# Antibody Fv design against a GIY-YIG nuclease family protein from Bradyrhizobium elkanii

Target sequence: MKRCKVCEPRWCGATWLYVATARAGNYPVKVGISGSVGARMATHRKKEGRRGIYAAHRVEFNCEYLAAQAETIALNDLRNSDVNVKGDWFSCSTDRAIKAVNDAASLVAP

Starting Fv, numbered sequentially along each chain: VH: EVQLVESGGGLVQPGGSLRLSCAASGFDISDYIMHWVRQAPGKGLEWVAGIAPKISRTYYADSVKGRFTISADTSKNTAYLQMNSLRAEDTAVYYCARLMLIFADWSAYWGQGTLVTVSS VL: DIQMTQSPSSLSASVGDRVTITCRASQFIYTFGLAWYQQKPGKAPKLLIYGASNLQSGVPSRFSGSGSGTDFTLTISSLQPEDFATYYCQQSYIVPYTFGQGTKVEIK

Every structure and binding outcome here is computed; nothing has been measured.

## Heavy Ile33→Thr, Trp106→Asp; light Phe32→Tyr, Tyr93→Phe

The modelled interaction gets much weaker than in the starting design, the initial reference, and the candidate has no reliable pose. In the reference, heavy Trp106 rests on target Val6 and Tyr65, while light Phe32 covers target Tyr65, Ala68, Gln69 and Thr72. A charged aspartate may suit the hydrophobic patch poorly, though no substitution is tested alone.

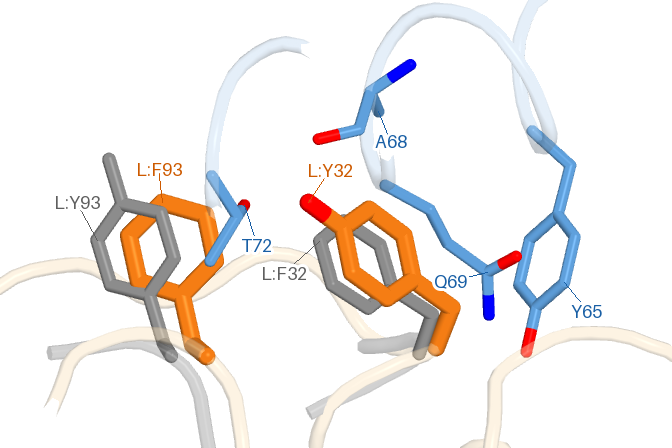
Light Phe32→Tyr and Tyr93→Phe overlaid on the reference pose by target Tyr65, Ala68, Gln69 and Thr72, with old side chains gray, new ones orange and target residues blue. Here and below, any dashes link polar atoms that lie close in one sampled model; the discussion ignores those that don't recur across predictions.

## Heavy Ile33→Pro, Arg57→Leu; light Ile94→Leu, Val95→Tyr

This candidate weakens the modelled interaction. Heavy Leu57 still touches target Asp77 but loses arginine's salt bridges to Asp77 and Asp103, along with its proximity to the like charges of target Arg96 and Lys99. The light substitutions alter little. Heavy residue 33 has no steady contact either way, but proline could distort its loop.

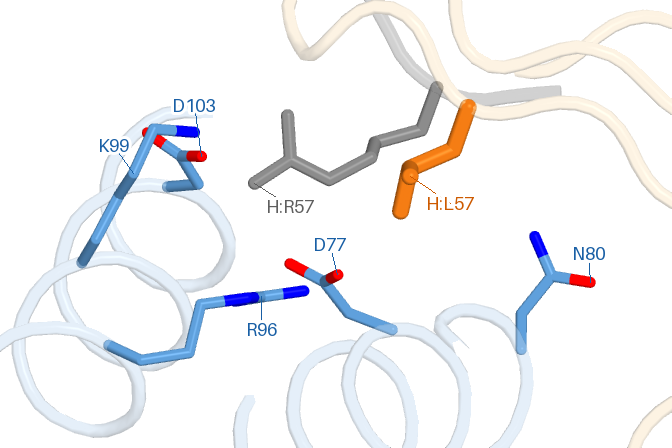
Heavy Arg57→Leu with target Asp77, Asn80, Arg96, Lys99 and Asp103.

## Heavy Lys54→His; light Tyr30→Trp, Tyr93→Leu

The modelled interaction is far weaker, and placement becomes uncertain. In the reference, heavy Lys54 hydrogen-bonds to the backbone of target Ser106 and lies against Leu107; the shorter histidine may not reach. Light Tyr93 contacts target Thr72 and Asn76, whereas light Tyr30 only grazes the target.

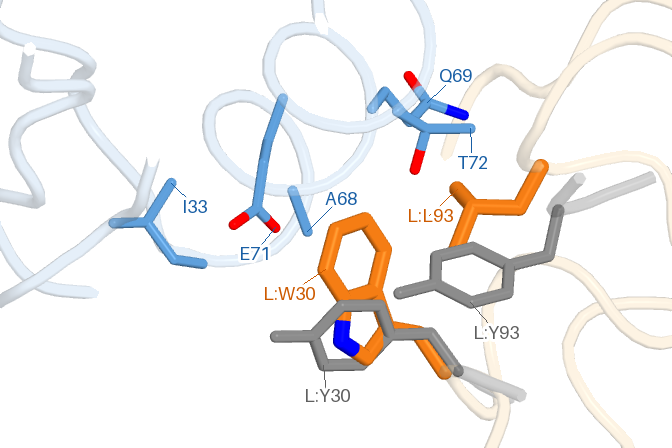
Light Tyr30→Trp and Tyr93→Leu overlaid on the reference pose by target Ile33, Ala68, Gln69, Glu71 and Thr72.

## Heavy Ile55→Leu; light Val95→Tyr

The pair makes the modelled interaction much weaker, leaving no dependable pose. The reference's heavy Ile55 sits on target Asp103 and Leu107, and its light Val95 makes a backbone hydrogen bond to target Asn76. Leucine stays hydrophobic and tyrosine can make the same bond, so these contacts do not explain the loss.

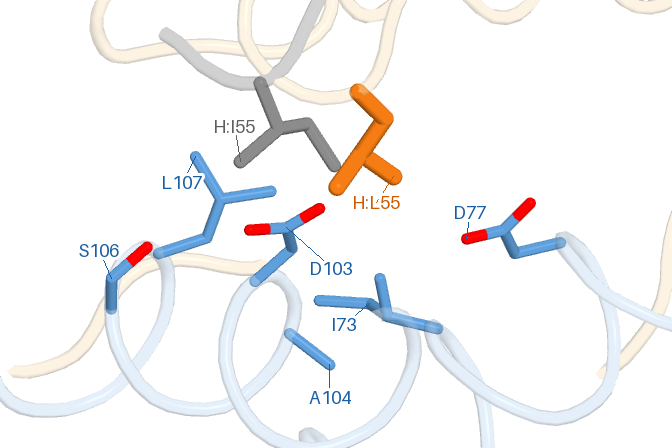
Heavy Ile55→Leu with target Ile73, Asp77, Asp103, Ala104, Ser106 and Leu107.

## Heavy Ile55→Val; light Tyr30→Phe, Phe32→Gly, Tyr97→Arg

Again the modelled interaction weakens greatly and the pose is unresolved. Glycine removes the light Phe32 ring from the target helix around Tyr65, a plausible cause. However, valine also shortens heavy residue 55, and light Arg97 brings charge to a position near target Asn76.

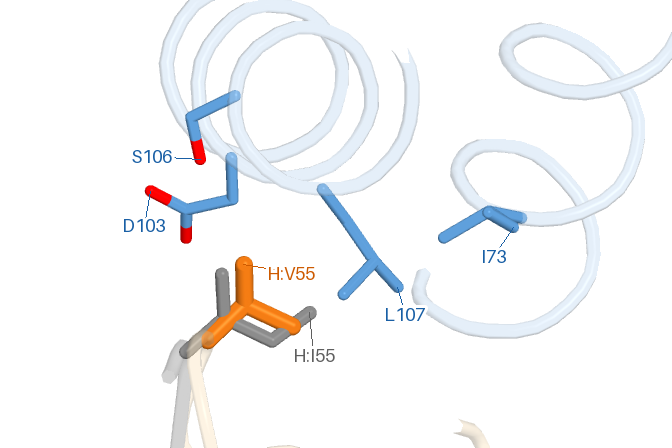
Heavy Ile55→Val with target Ile73, Asp103, Ser106 and Leu107.

## Light Ile29→Val, Tyr30→Asn, Gly33→Phe

The modelled interaction gets stronger, and this candidate becomes the reference. Where glycine made no steady contact, light Phe33 lies across target Ala68, Gln69 and Thr72. Neighbouring light Phe32 trades target Gln69 for Glu64, while light residues 29 and 30 remain peripheral. Covering the helix with a second ring probably helps, although the three substitutions are not separated.

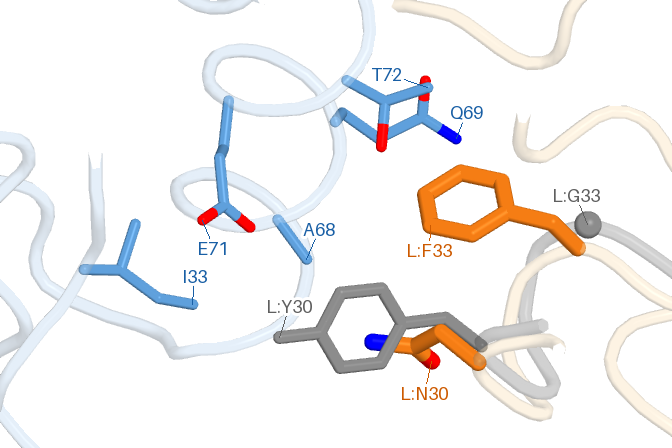
Light Gly33→Phe and Tyr30→Asn with target Ile33, Ala68, Gln69, Glu71 and Thr72.

## Heavy Ile55→Lys, Phe103→Trp

A much weaker modelled interaction follows, without a credible pose. Lysine might have paired with target Asp103, which heavy Ile55 touches, but it replaces a compact hydrophobic side chain. Heavy Phe103 has no steady contact in the reference, so any cost of enlarging it is unclear.

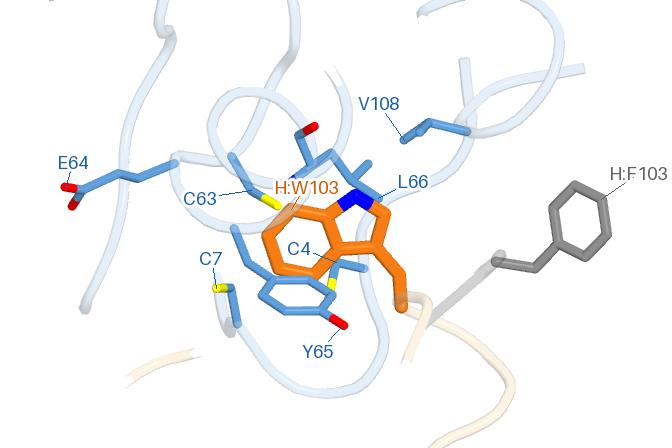
Heavy Phe103→Trp overlaid on the reference pose by target Cys4, Cys7, Cys63, Glu64, Tyr65, Leu66 and Val108.

## Heavy Ile33→Thr, Ile55→Leu, Arg57→Leu

The modelled interaction is essentially unchanged, and the reference stays. Heavy Leu55 adds target Leu107 to its Asp103 contact, and heavy Thr33 loses a faint touch on target Ile73. Heavy Leu57 gives up both salt bridges, which seem dispensable here, perhaps because nearby positive target residues offset their benefit.

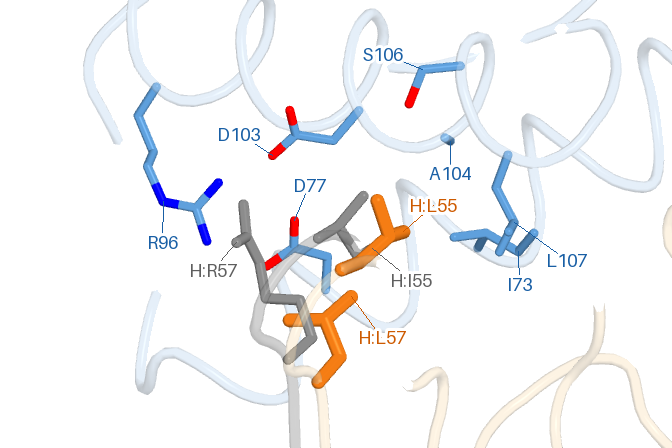
Heavy Ile55→Leu and Arg57→Leu with target Ile73, Asp77, Arg96, Asp103, Ala104, Ser106 and Leu107.

## Heavy Leu101→Ile, Ile102→Leu, Asp105→Ser

These substitutions leave the modelled interaction about level and are not kept. The backbone of heavy residue 101 retains its hydrogen bond to target Gln69 but loses the one to Tyr65, while heavy Met100 gains contact with target Ile73. Heavy residues 102 and 105 contribute little contact before or after.

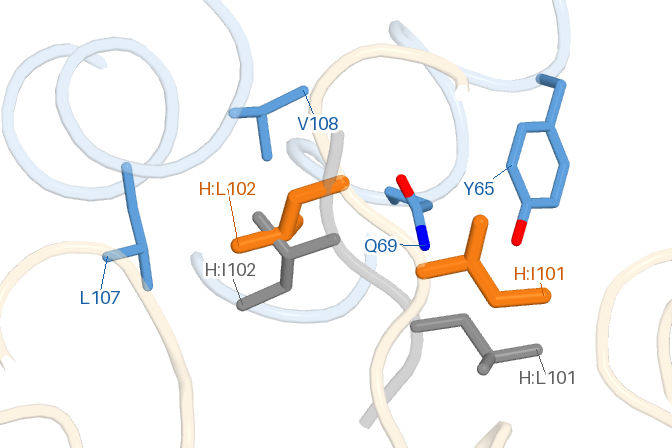
Heavy Leu101→Ile and Ile102→Leu with target Tyr65, Gln69, Leu107 and Val108.

## Heavy Ile33→Val, Lys54→Arg, Tyr59→Arg; light Ser92→Ala

The modelled interaction becomes far weaker, with no settled pose. Heavy Arg59 replaces a ring that rests on target Asn76 and Asn80, and heavy Arg54 may fit less well than lysine at target Ser106. The other two positions have only marginal contacts in the reference.

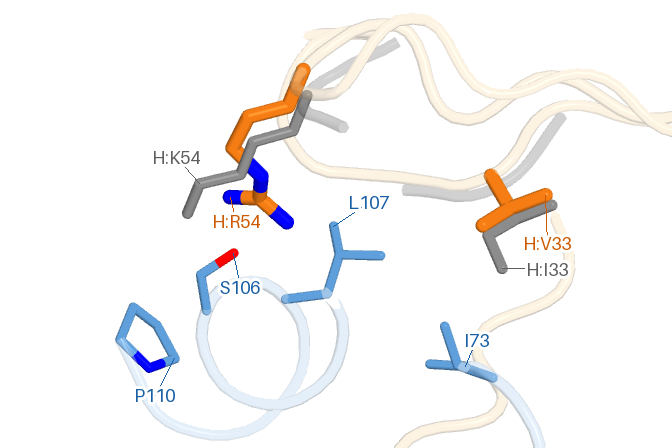
Heavy Lys54→Arg and Ile33→Val overlaid on the reference pose by target Ile73, Ser106, Leu107 and Pro110.

## Heavy Ile55→Leu, Thr58→Asn, Ala104→Phe; light Phe33→Trp

This set makes the modelled interaction much weaker. Light Trp33 keeps phenylalanine's contacts and adds a hydrogen bond to target Thr72, and heavy Phe104 newly reaches target Arg3, Cys4 and Leu66. Heavy residues 55 and 58 keep their partners, but heavy Tyr59 leaves target Asn76. The contacts hardly account for so large a drop; more contact need not mean a better fit.

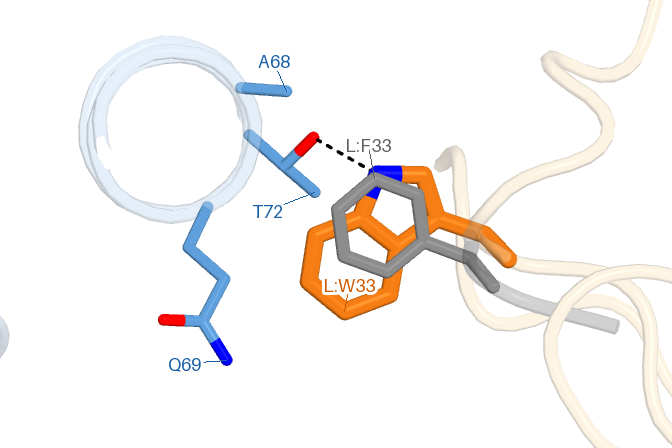
Light Phe33→Trp with target Ala68, Gln69 and Thr72.

## Heavy Arg57→Asn, Leu101→Ser; light Tyr93→Phe

Here the modelled interaction weakens sharply. Heavy Asn57 exchanges packing and salt bridges for a hydrogen bond to target Asp77. Heavy Ser101 loses the backbone hydrogen bonds to target Tyr65 and Gln69 as its neighbours gain contacts, suggesting a shifted loop. Light Phe93 preserves the backbone bond to target Asn76.

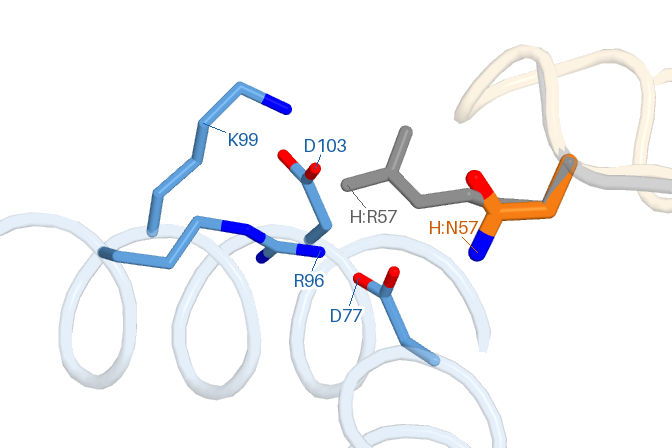
Heavy Arg57→Asn with target Asp77, Arg96, Lys99 and Asp103.

## Heavy Leu101→Glu; light Phe32→Leu, Ser92→Arg

The result is a far weaker modelled interaction and no trustworthy pose. Light residue 32 loses the ring covering target Glu64, Tyr65 and Ala68. Charges also arrive at heavy 101 and light 92, beside target Gln69 and Thr72, where they may be hard to bury.

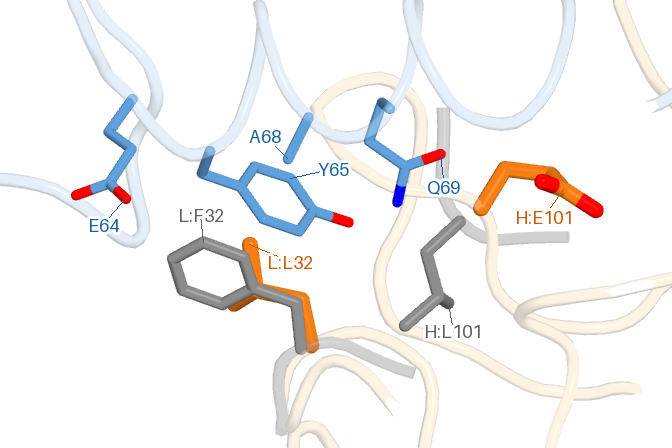
Light Phe32→Leu and heavy Leu101→Glu overlaid on the reference pose by target Glu64, Tyr65, Ala68 and Gln69.

## Heavy Trp106→Leu; light Val95→Tyr

The modelled interaction strengthens, making this candidate the reference. Heavy Leu106 keeps target Val6 but releases Tyr65, light Tyr95 holds target Asn76 as valine did, and heavy Tyr59 loses its Asn76 contact. No new contact explains the gain, though a smaller hydrophobic residue at heavy 106 may fit more easily.

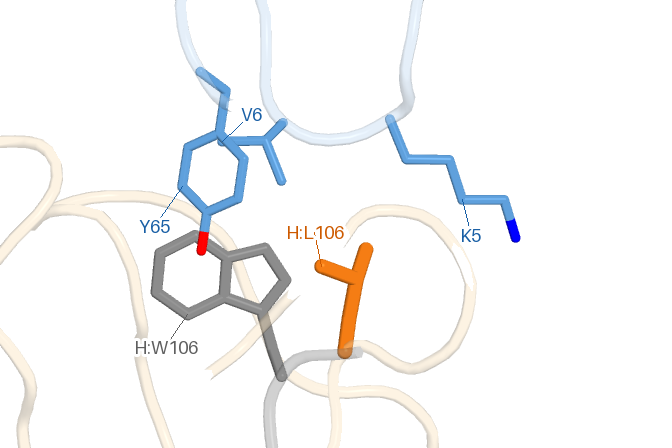
Heavy Trp106→Leu with target Lys5, Val6 and Tyr65.

## Heavy Ile55→Leu, Arg57→Leu, Ala104→Glu; light Ile94→Leu

The modelled interaction gets stronger, and all four substitutions are kept. Heavy Leu57 stays on target Asp77 without salt bridges, while heavy Tyr59 regains target Asn76 and hydrogen-bonds to the Asp77 backbone. Heavy Leu55 keeps target Asp103 but loses Leu107, which heavy Met100 picks up, and heavy Ile33 leaves target Ile73. Heavy Glu104 just brushes target Lys5, and light Leu94 keeps target Arg79. The gain may come from this collective resettling.

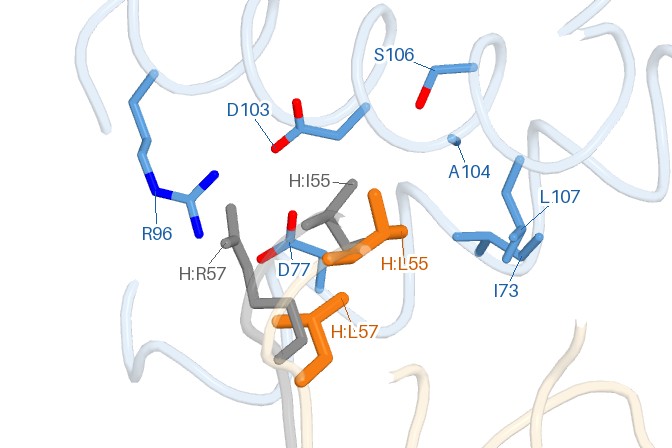
Heavy Ile55→Leu and Arg57→Leu with target Ile73, Asp77, Arg96, Asp103, Ala104, Ser106 and Leu107.

## Final design and target preferences

That last candidate is the best overall, with a confidently modelled interaction far stronger than the starting one.

Final Fv: VH: EVQLVESGGGLVQPGGSLRLSCAASGFDISDYIMHWVRQAPGKGLEWVAGIAPKLSLTYYADSVKGRFTISADTSKNTAYLQMNSLRAEDTAVYYCARLMLIFEDLSAYWGQGTLVTVSS VL: DIQMTQSPSSLSASVGDRVTITCRASQFVNTFFLAWYQQKPGKAPKLLIYGASNLQSGVPSRFSGSGSGTDFTLTISSLQPEDFATYYCQQSYLYPYTFGQGTKVEIK

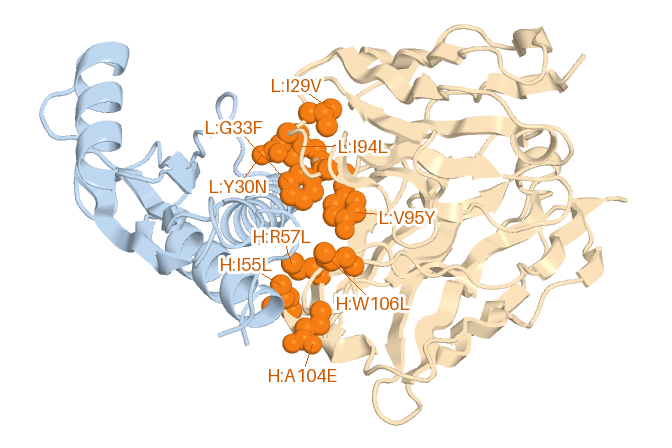
The final complex, with the target pale blue, the binder pale orange and side chains that differ from the start as orange spheres.

The predictions favor phenylalanines at light 32 and 33 over the target helix from Glu64 to Thr72. Further along, they favor tyrosines at light 93, light 95 and heavy 59, with hydrogen bonds, largely involving backbone, around target Asn76. Heavy Thr58 bonds to target Asn80 and heavy Lys54 to target Ser106.

Elsewhere they favor hydrophobic side chains: heavy Ile33, Met100, Ile102 and Phe103 around target Leu107 and Val108, and leucines at heavy 55, 57, 101 and 106. Salt bridges from heavy 57 appear unnecessary.

They disfavor candidates that replace heavy Lys54, light Phe32 or light Tyr93, or put polar or charged residues at heavy 55, 101 or 106. These warnings come from combined substitutions, and context matters: heavy Ile55→Leu and light Val95→Tyr fare badly together in the starting design, yet both belong to the final one.